Side-chain edits in an antibody Fv modelled against a VOC family protein

A proline, the first of two in succession, lies in a loop at the site studied here on a VOC family protein from Actinomycetota. The loop leads into a strand that begins with hydrophobic residues and ends with acidic ones. All structures and effects on binding were computed, and none was measured.

Target sequence: MASFPALTHVAVTVSDLTASIEWYTRVFGAPPVLDEDEESGSYHHAVFALGGGTMFGLHAHTGAAPSGTFDERQVGLDHIAFGCTAAELEQWRSRLDELDIAHGGIKAAAYGSGLSFRDPDNIALEFFAPPG

Starting Fv: VH: QVQLQQSGAELVRPGTSVKVSCKASGYTFTDYYIQWIKQRPGQGLEWIGVIAPGNGVTDYNANFKGKATLTADKSSSIVYMQLSSLTSDDSAVYFCARTGDEYGMIIAYWGQGTTLTVSS VL: DVVMTQTPLSLPVSLGDQASISCSSSQSLDSGWPKSYLHWYLQKPGQSPKLLIYKASNRASGVPDRFSGSGSGTYFTLKISRVEAEDLGVYFCSQTHLLTTTFGGGTKLEIK

Predicted complex (target, then binder):
């Protein structure tokens, strides 16, 4: 029996693909590895390669512009977290400051420390470091 | 304008290591991939690997795992390639190269090349 | 493990001729996810390679319109409508998939 497979990618719908690509390129520290219309034509996507083989996608759907704003309190996605060490978490805080990206500061708890921030569509993101 | 300035030619003995540098200028260093390519005299191009200096992610051609190590220094905007356990097969010109603004891992800017000669 | 095969290995021409160089892949570049991309480079003697064509058919900035690329799947072609002296050198195709790059073996364009 095979183990349950690892998460390979996440995709988010964005309102302005060009602006989001620029924003995520600066945050991820690398540009997309793919940027094209999906084969069926139902959306345009840009894909970023993250560490460990995980991918992060930005989707702009064809047709009507997306409506609404991201709200983690609605049923669906609450947030996306990127794992790092505690030392790396301090480096990421400094990096967000350099990029002029607002954040909630490092919040420590018994289960680890988090550094929360928002993408251009207010999608909730976090750097998370487990305890020492 | 985008420039990649590589370190000078190296003449080294077998069994040693060498570190080749690639200094980037004219763009935001952390926003683009840097790749390394080997070209033996009179032969084609062989991809060694890639590094994203902004996040430290690397990937290597299987033939160069254990041979090549890519690192980046964000404060100086330099990417390094270290080659270990050198043999005559490592004698080649080595290029660093940056991806372009058109996505899909397109190599748009090339350094001038660094010649490595491994000789007893 | 995608293998890129170029033909011919050497292409002797006269200035002003048309030239055509082929690149084939061991697997379709349109299969799998994410898809793969095909690019073309020219390396003139004593120089670093330069990008000519990206994503099969798009000319890079500053590349003359006598260069054109086409193809999909497993078979791709670079054409030069009227060869000039500055076009001589070795042409390489490459494919990219995520972070990985593979080069073809090269085609030397040279004067008869």
């Amino acid at each position: 029996m095979a183990s349950f497979p690892a998460l390979t990618h996440v995709a988010v719908t964005v309102s302005d693909l060009t602006a989001s690509i620029e924003w995520y390129t600066r945050v991820f520290g690398a540009p997309p590895v793919l940027d094209e219309d999906e084969e069926s034509g139902s959306y345009h996507h840009a894909v970023f390669a993250l560490g460990g083989g995980t991918m992060f996608g930005l989707h702009a759907h064809t047709g009507a512009a997306p409506s609404g704003t991201f709200d983690e309190r609605q049923v669906g996605l609450d947030h996306i977290a990127f794992g790092c060490t505690a030392a790396e978490l301090e480096q990421w805080r400094s990096r967000l400051d350099e990029l002029d990206i607002a954040h909630g500061g490092i919040k420590a708890a018994a289960y680890g420390s988090g550094l929360s921030f928002r993408d251009p569509d207010n999608i909730a993101l976090e750097f998370f470091a487990p305890p020492g | 304008q985008v420039q990649l300035q590589q370190s000078g030619a190296e003449l080294v003995r077998p069994g040693t290591s060498v570190k080749v540098s690639c200094k980037a200028s004219g763009y935001t260093f952390t926003d683009y991939y840097i790749q390394w390519i080997k070209q033996r005299p009179g032969q084609g191009l062989e991809w060694i690997g890639v590094i994203a200096p902004g996040n430290g992610v690397t990937d290597y051609n299987a033939n160069f795992k254990g041979k090549a190590t890519l690192t980046a220094d964000k404060s100086s905007s330099i990417v390094y390639m270290q080659l270990s356990s050198l043999t005559s097969d490592d004698s080649a010109v080595y290029f660093c190269a940056r991806t372009g603004d058109e996505y899909g891992m397109i190599i748009a800017y090339w350094g001038q090349g660094t010649t490595l000669t491994v000789s007893s | 493990d995608v293998v890129m095969t170029q033909t011919p290995l050497s292409l002797p021409v006269s200035l002003g001729d048309q030239a055509s160089i082929s690149c084939s892949s061991s697997q379709s570049l349109d299969s799998g996810w994410p898809k793969s991309y095909l690019h073309w480079y020219l390396q003139k003697p004593g120089q670093s390679p330069k990008l000519l064509i990206y994503k099969a058919s798009n000319r890079a900035s500053g590349v003359p319109d006598r260069f054109s690329g086409s193809g999909s799947g497993t078979y791709f072609t670079l054409k030069i409508s009227r060869v000039e002296a500055e076009d001589l050198g070795v042409y390489f195709c490459s494919q990219t998939h995520l972070l990985t790059t593979t080069f073809g073996g090269g085609t030397k364009l040279e004067i008869k």

Numbering is sequential along each chain. Antibody residues carry VH or VL, and all others belong to the target. Initially, VH Tyr33 lay against Ala30, Pro31 and Val33, and VL Trp33 covered His9, Val47 and Met55. Each candidate was made from and compared with the best design so far, called the reference.

VH Gly54→Ala + VL Leu98→Glu was predicted to weaken binding greatly. The added methyl in CDR-H2 pressed against Gly29, which the glycine had only grazed. In CDR-L3, the glutamate remained against Met55, probably an unfavorable, nonpolar setting for a charge.

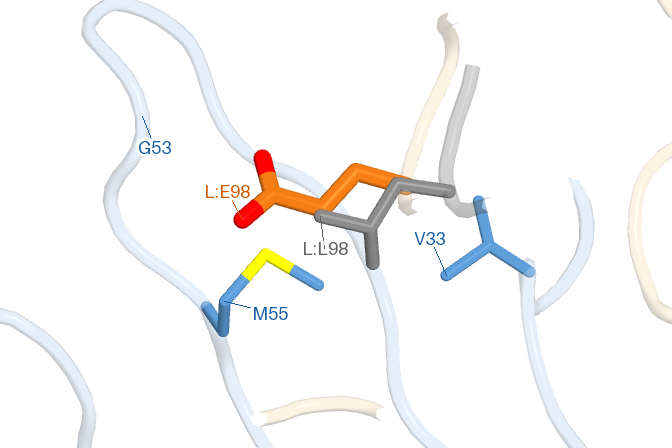
VL Leu98→Glu is shown near Val33 and Met55, with the old side chain gray, the new one orange and target residues blue. Here and below, any dashes link polar atoms that lie close in one sampled model; a bond that most other predictions lack is treated as absent in the text.

With VH Asp31→Tyr + VH Tyr33→Leu, both in CDR-H1, computed binding went down. The new tyrosine hydrogen-bonded to Glu22, but the leucine kept only Pro31 of the three residues the ring had covered. VL Leu99 also left Ala49. These losses apparently outweighed the gains, which included a salt bridge from VL Lys55 to Glu36.

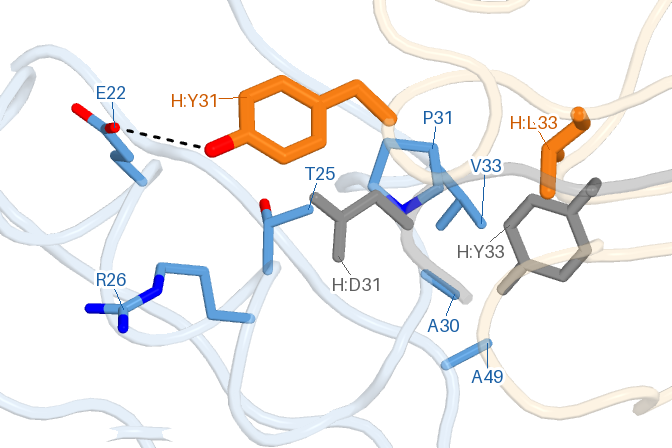
VH Asp31→Tyr + VH Tyr33→Leu is shown with Glu22, Ala30, Pro31 and Val33.

The modelled interface deteriorated with VH Thr28→Asn + VH Asn55→Met + VL Tyr37→Leu. VH position 28 made no lasting contact either way. The methionine in CDR-H2 reached Gly29 and Trp92 but gave up a hydrogen bond to the Phe28 backbone. The leucine in CDR-L1 traded a hydrogen bond to Glu36 for contact with Leu34. Nonpolar contact seemed a poor substitute for these bonds.

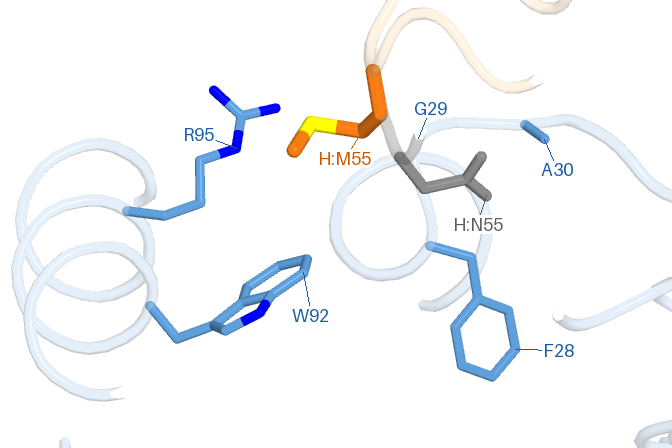
VH Asn55→Met is shown with Phe28, Gly29 and Trp92.

VH Tyr33→Leu + VL Tyr37→Ser was predicted to destabilize the complex severely. No reliable placement of the antibody emerged, so the new contacts were unknown. The candidate lacked both the ring over Pro31 and the ring that had reached Glu36.

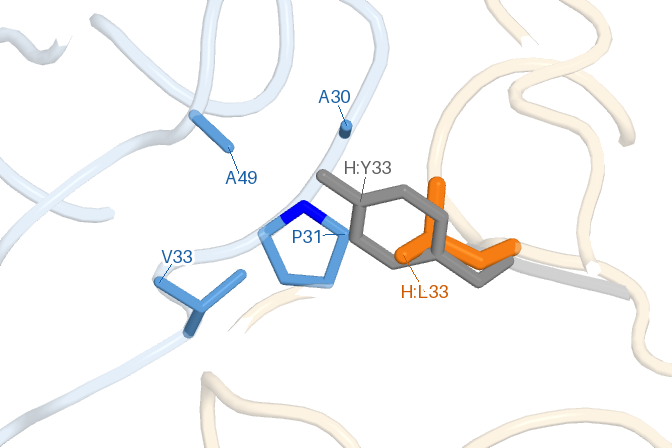
VH Tyr33→Leu, overlaid on the reference pose, is shown with Ala30, Pro31 and Val33.

The candidate with VH Thr30→Glu + VH Gly54→Ala was predicted to bind more weakly. The glutamate in CDR-H1 merely brushed Gly29, much as the threonine had, while the alanine again pressed against it. Crowding near this target loop was possible, but the contacts offered no clear explanation.

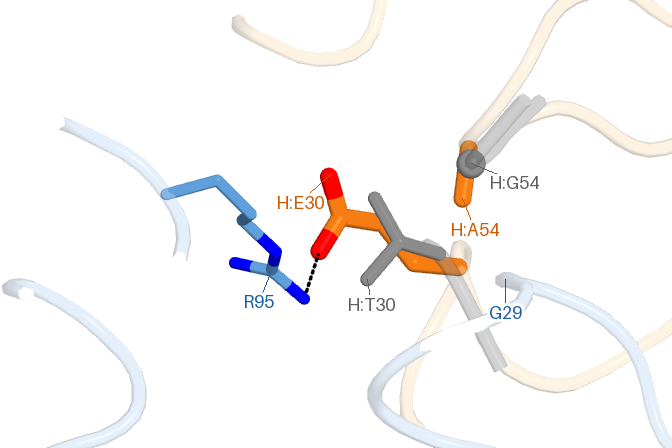
VH Thr30→Glu + VH Gly54→Ala is shown with Gly29 and Arg95.

Computed binding fell steeply with VH Gly54→Lys + VL Lys35→Tyr + VL Lys55→His, and the binding geometry became uncertain. The edits put a long side chain beside Gly29, removed the CDR-L1 lysine paired with Glu36, and replaced the CDR-L2 lysine near Asp35. Losing positive charge beside this acidic stretch may have contributed.

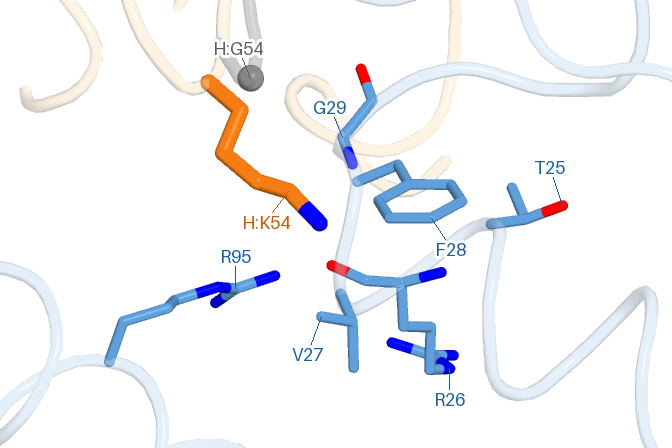
VH Gly54→Lys, overlaid on the reference pose, is shown with Phe28, Gly29 and Arg95.

VH Ala52→Lys + VL Leu98→Glu + VL Leu99→Val was predicted to weaken binding sharply. The model could not settle the arrangement of the complex. In the reference, the CDR-H2 alanine had skirted Gly29 and Ala30, and the leucines had met Met55 and Ala49. Two new charges and a shorter side chain probably suited these uncharged surfaces poorly.

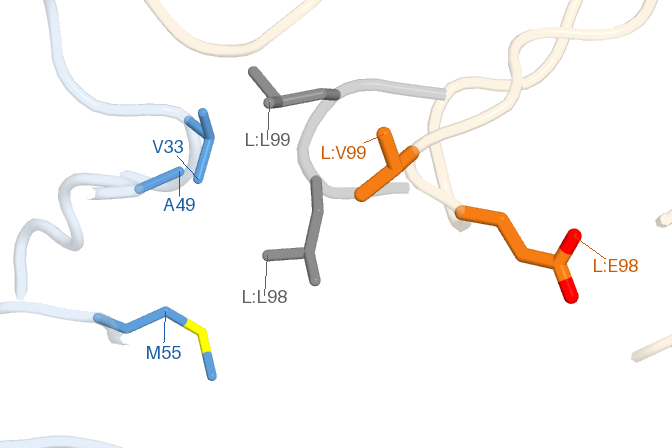
VL Leu98→Glu + VL Leu99→Val, overlaid on the reference pose, is shown with Val33, Ala49 and Met55.

For VH Asn55→His + VH Thr99→Ile, the modelled interface deteriorated greatly. The histidine rested against Gly29 without the bond to Phe28, and VH position 99 in CDR-H3 stayed clear of the target. The antibody shifted, and VH Tyr103 lost Pro31, Pro32 and Asp35. Either edit could have caused the movement.

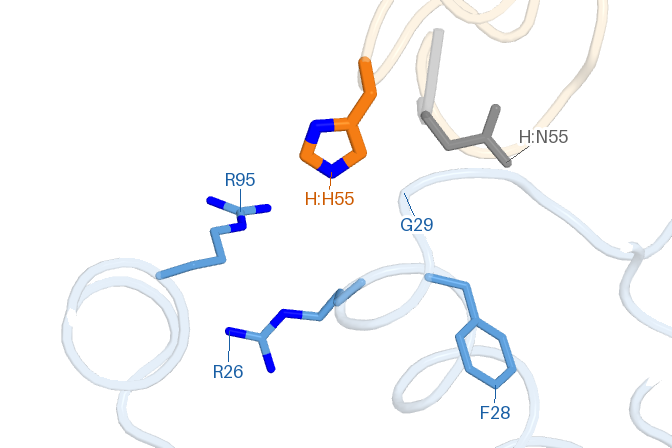
VH Asn55→His is shown with Phe28 and Gly29, with the reference antibody overlaid on the new pose.

VH Asp31→Ser + VL Pro34→Val + VL Tyr37→His was predicted to strengthen binding. The serine remained peripheral, near Pro31. In CDR-L1, the valine kept the proline's contact with Leu34 but not Met55, and the histidine preserved the hydrogen bond to Glu36. VL Lys55 formed a salt bridge with Glu36, and VH Tyr33 left Ala30 but bonded to the Pro31 backbone. These polar gains may have helped, although VL Asp30 now lay near the like-charged Glu39. No edit could be credited alone, and all three were carried forward in the new reference.

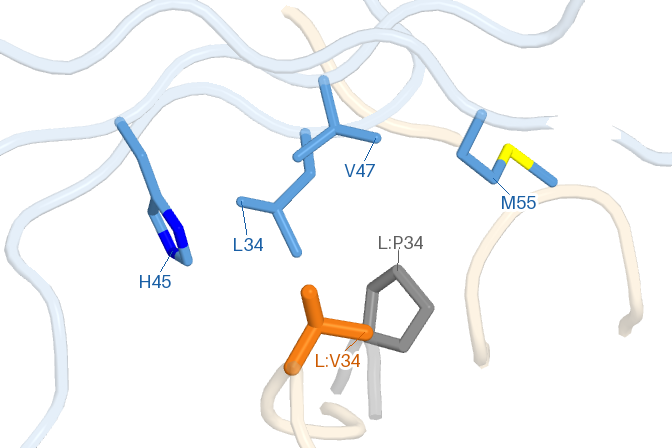
VL Pro34→Val is shown with Leu34, His45, Val47 and Met55.

VH Thr30→Ser + VH Gly54→Thr + VL His37→Met was predicted to destabilize the complex substantially. The serine stayed marginal, while the threonine lay against Gly29 and VH Asn55 lost contact with that residue. The methionine touched Glu36 but could not donate the histidine's hydrogen bond. Both the added bulk and the lost bond were plausible causes.

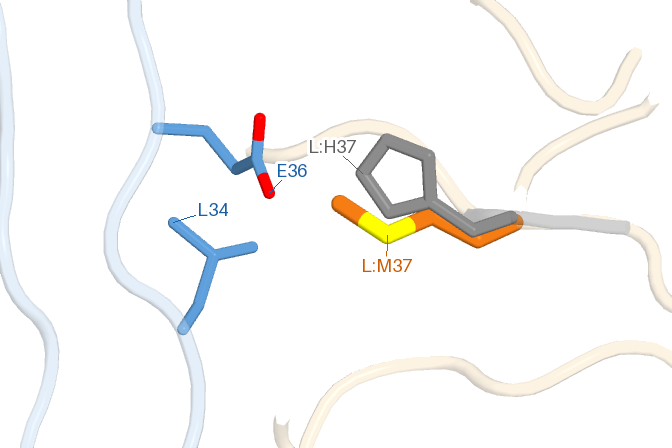
VL His37→Met is shown with Leu34 and Glu36.

The candidate carrying VH Tyr33→Glu + VL Val34→Ile + VL Lys35→Glu was predicted to bind far more weakly. Its position on the target was unresolved. The isoleucine was a modest change beside Leu34. The glutamates were likelier liabilities, one replacing the ring over Pro31 and Val33, the other reversing a charge near Glu36.

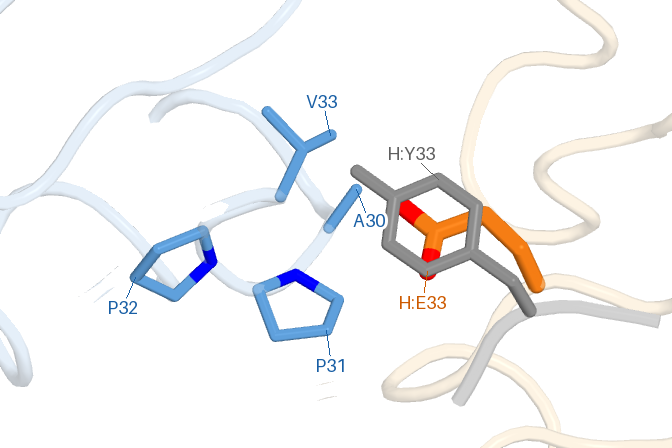
VH Tyr33→Glu, overlaid on the reference pose, is shown with Pro31 and Val33.

With VH Tyr103→Gly + VH Met105→Thr + VL His37→Tyr, computed binding went down sharply. In CDR-H3, the glycine lost the tyrosine's contacts with Ile21, Pro31, Pro32 and Asp35 and made none in return. The smaller threonine still met Val33, and the restored VL tyrosine bonded to Glu36. The CDR-H3 edits were therefore the likelier cause.

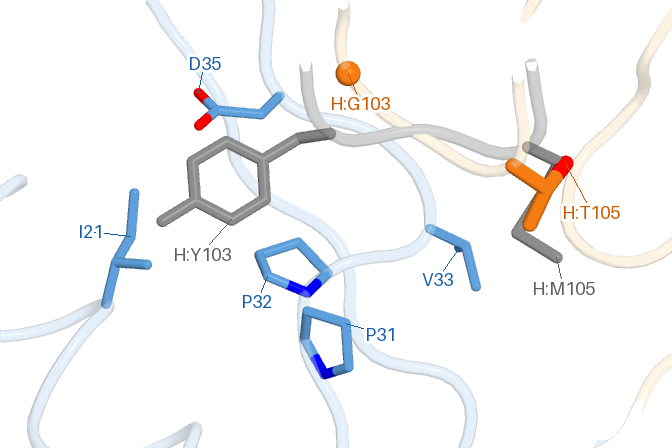
VH Tyr103→Gly + VH Met105→Thr is shown with Ile21, Pro31, Pro32, Val33 and Asp35.

The modelled interface deteriorated markedly under VH Tyr33→Trp + VL Leu98→Asn. The tryptophan retained the tyrosine's contacts and backbone hydrogen bond, and added Ala30. The asparagine only skimmed Val33 and Met55, against which the leucine had fitted closely. This pointed to lost hydrophobic contact, although a cost from the larger ring could not be excluded.

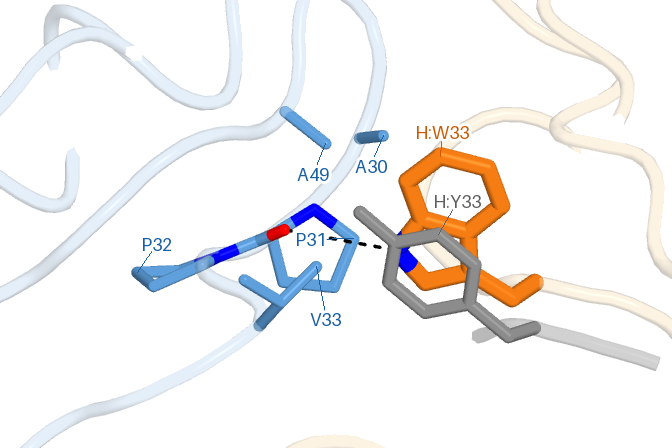
VH Tyr33→Trp is shown with Ala30, Pro31 and Val33.

VH Tyr33→Phe + VH Tyr103→Gln + VL Leu98→Gly was predicted to weaken binding. The phenylalanine covered Ala30, Pro31 and Val33 but had no hydroxyl to bond with the backbone. The glutamine exchanged the tyrosine's broad contact for a hydrogen bond to the Asp35 backbone. That bond apparently did not offset the losses, including the leucine's fit against Val33 and Met55.

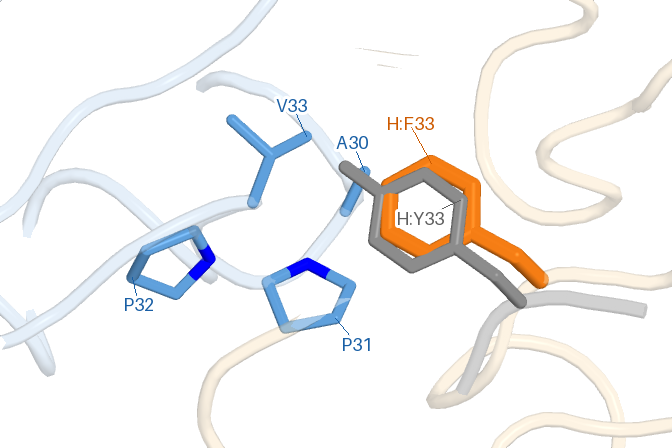
VH Tyr33→Phe is shown with Ala30, Pro31 and Val33.

A large drop in computed binding followed VH Tyr33→Val + VH Met105→Tyr + VL Leu99→Tyr. No dependable model of the complex resulted. All three original side chains had converged on Val33, so removing one ring and adding two others may have spoiled the fit around it.

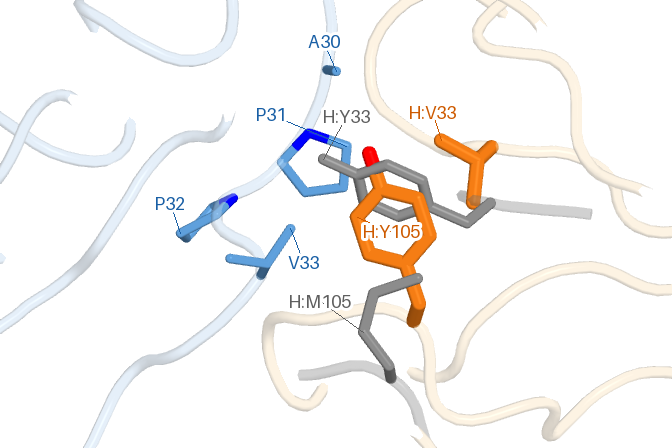
VH Tyr33→Val + VH Met105→Tyr, overlaid on the reference pose, is shown with Pro31 and Val33.

VH Tyr103→Ser + VL Asp30→Asn was predicted to stabilize the complex. The serine gave up Ile21 and both prolines but hydrogen-bonded to the Asp35 backbone, and neighboring VH Gly104 gained a backbone-to-backbone bond with Val33. A small polar side chain may have let CDR-H3 settle against the strand. The asparagine removed a negative charge near Glu39, presumably easing repulsion. The two effects could not be separated, and both edits were kept.

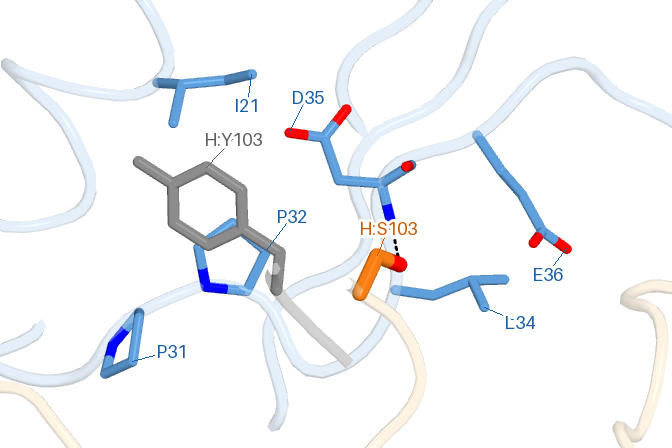
VH Tyr103→Ser is shown with Pro31, Pro32, Leu34 and Asp35.

This candidate was the best overall. It carried VH Asp31→Ser + VH Tyr103→Ser + VL Asp30→Asn + VL Pro34→Val + VL Tyr37→His. Its interface was modelled with confidence, and it was predicted to bind far more tightly than the starting Fv.

Final Fv: VH: QVQLQQSGAELVRPGTSVKVSCKASGYTFTSYYIQWIKQRPGQGLEWIGVIAPGNGVTDYNANFKGKATLTADKSSSIVYMQLSSLTSDDSAVYFCARTGDESGMIIAYWGQGTTLTVSS VL: DVVMTQTPLSLPVSLGDQASISCSSSQSLNSGWVKSHLHWYLQKPGQSPKLLIYKASNRASGVPDRFSGSGSGTYFTLKISRVEAEDLGVYFCSQTHLLTTTFGGGTKLEIK

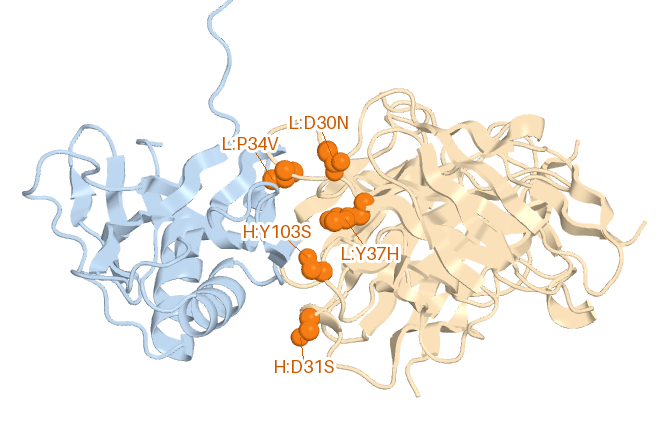
The final complex is shown with the target pale blue, the antibody pale orange and side chains that differ from the start as orange spheres.

Because edits were always combined, preferences at individual positions remained inferences. The predictions favored hydrophobic cover for the target's nonpolar patch: VH Tyr33 over Pro31 and Val33, VH Met105 against Val33, VL Leu98 and VL Leu99 across Val33, Met55 and Ala49, and VL Val34 beside Leu34. VL Trp33, over His9, Val47 and Met55, was never varied. They also favored hydrogen bonds to the target backbone, from VH Asn55 to Phe28, VH Tyr33 to Pro31, VH Gly104 to Val33 and VH Ser103 to Asp35. The acidic edge was best met by donors and positive charges, with VL His37 and VL Lys55 at Glu36 and VL Lys35 at Glu39.

The predictions disfavored candidates that replaced VH Tyr33 or VH Asn55, added any tested side chain at VH Gly54, made VL Leu98 polar or tiny, or put a nonpolar or very short side chain at VL position 37. They also argued against acidic residues facing Glu36 and Glu39.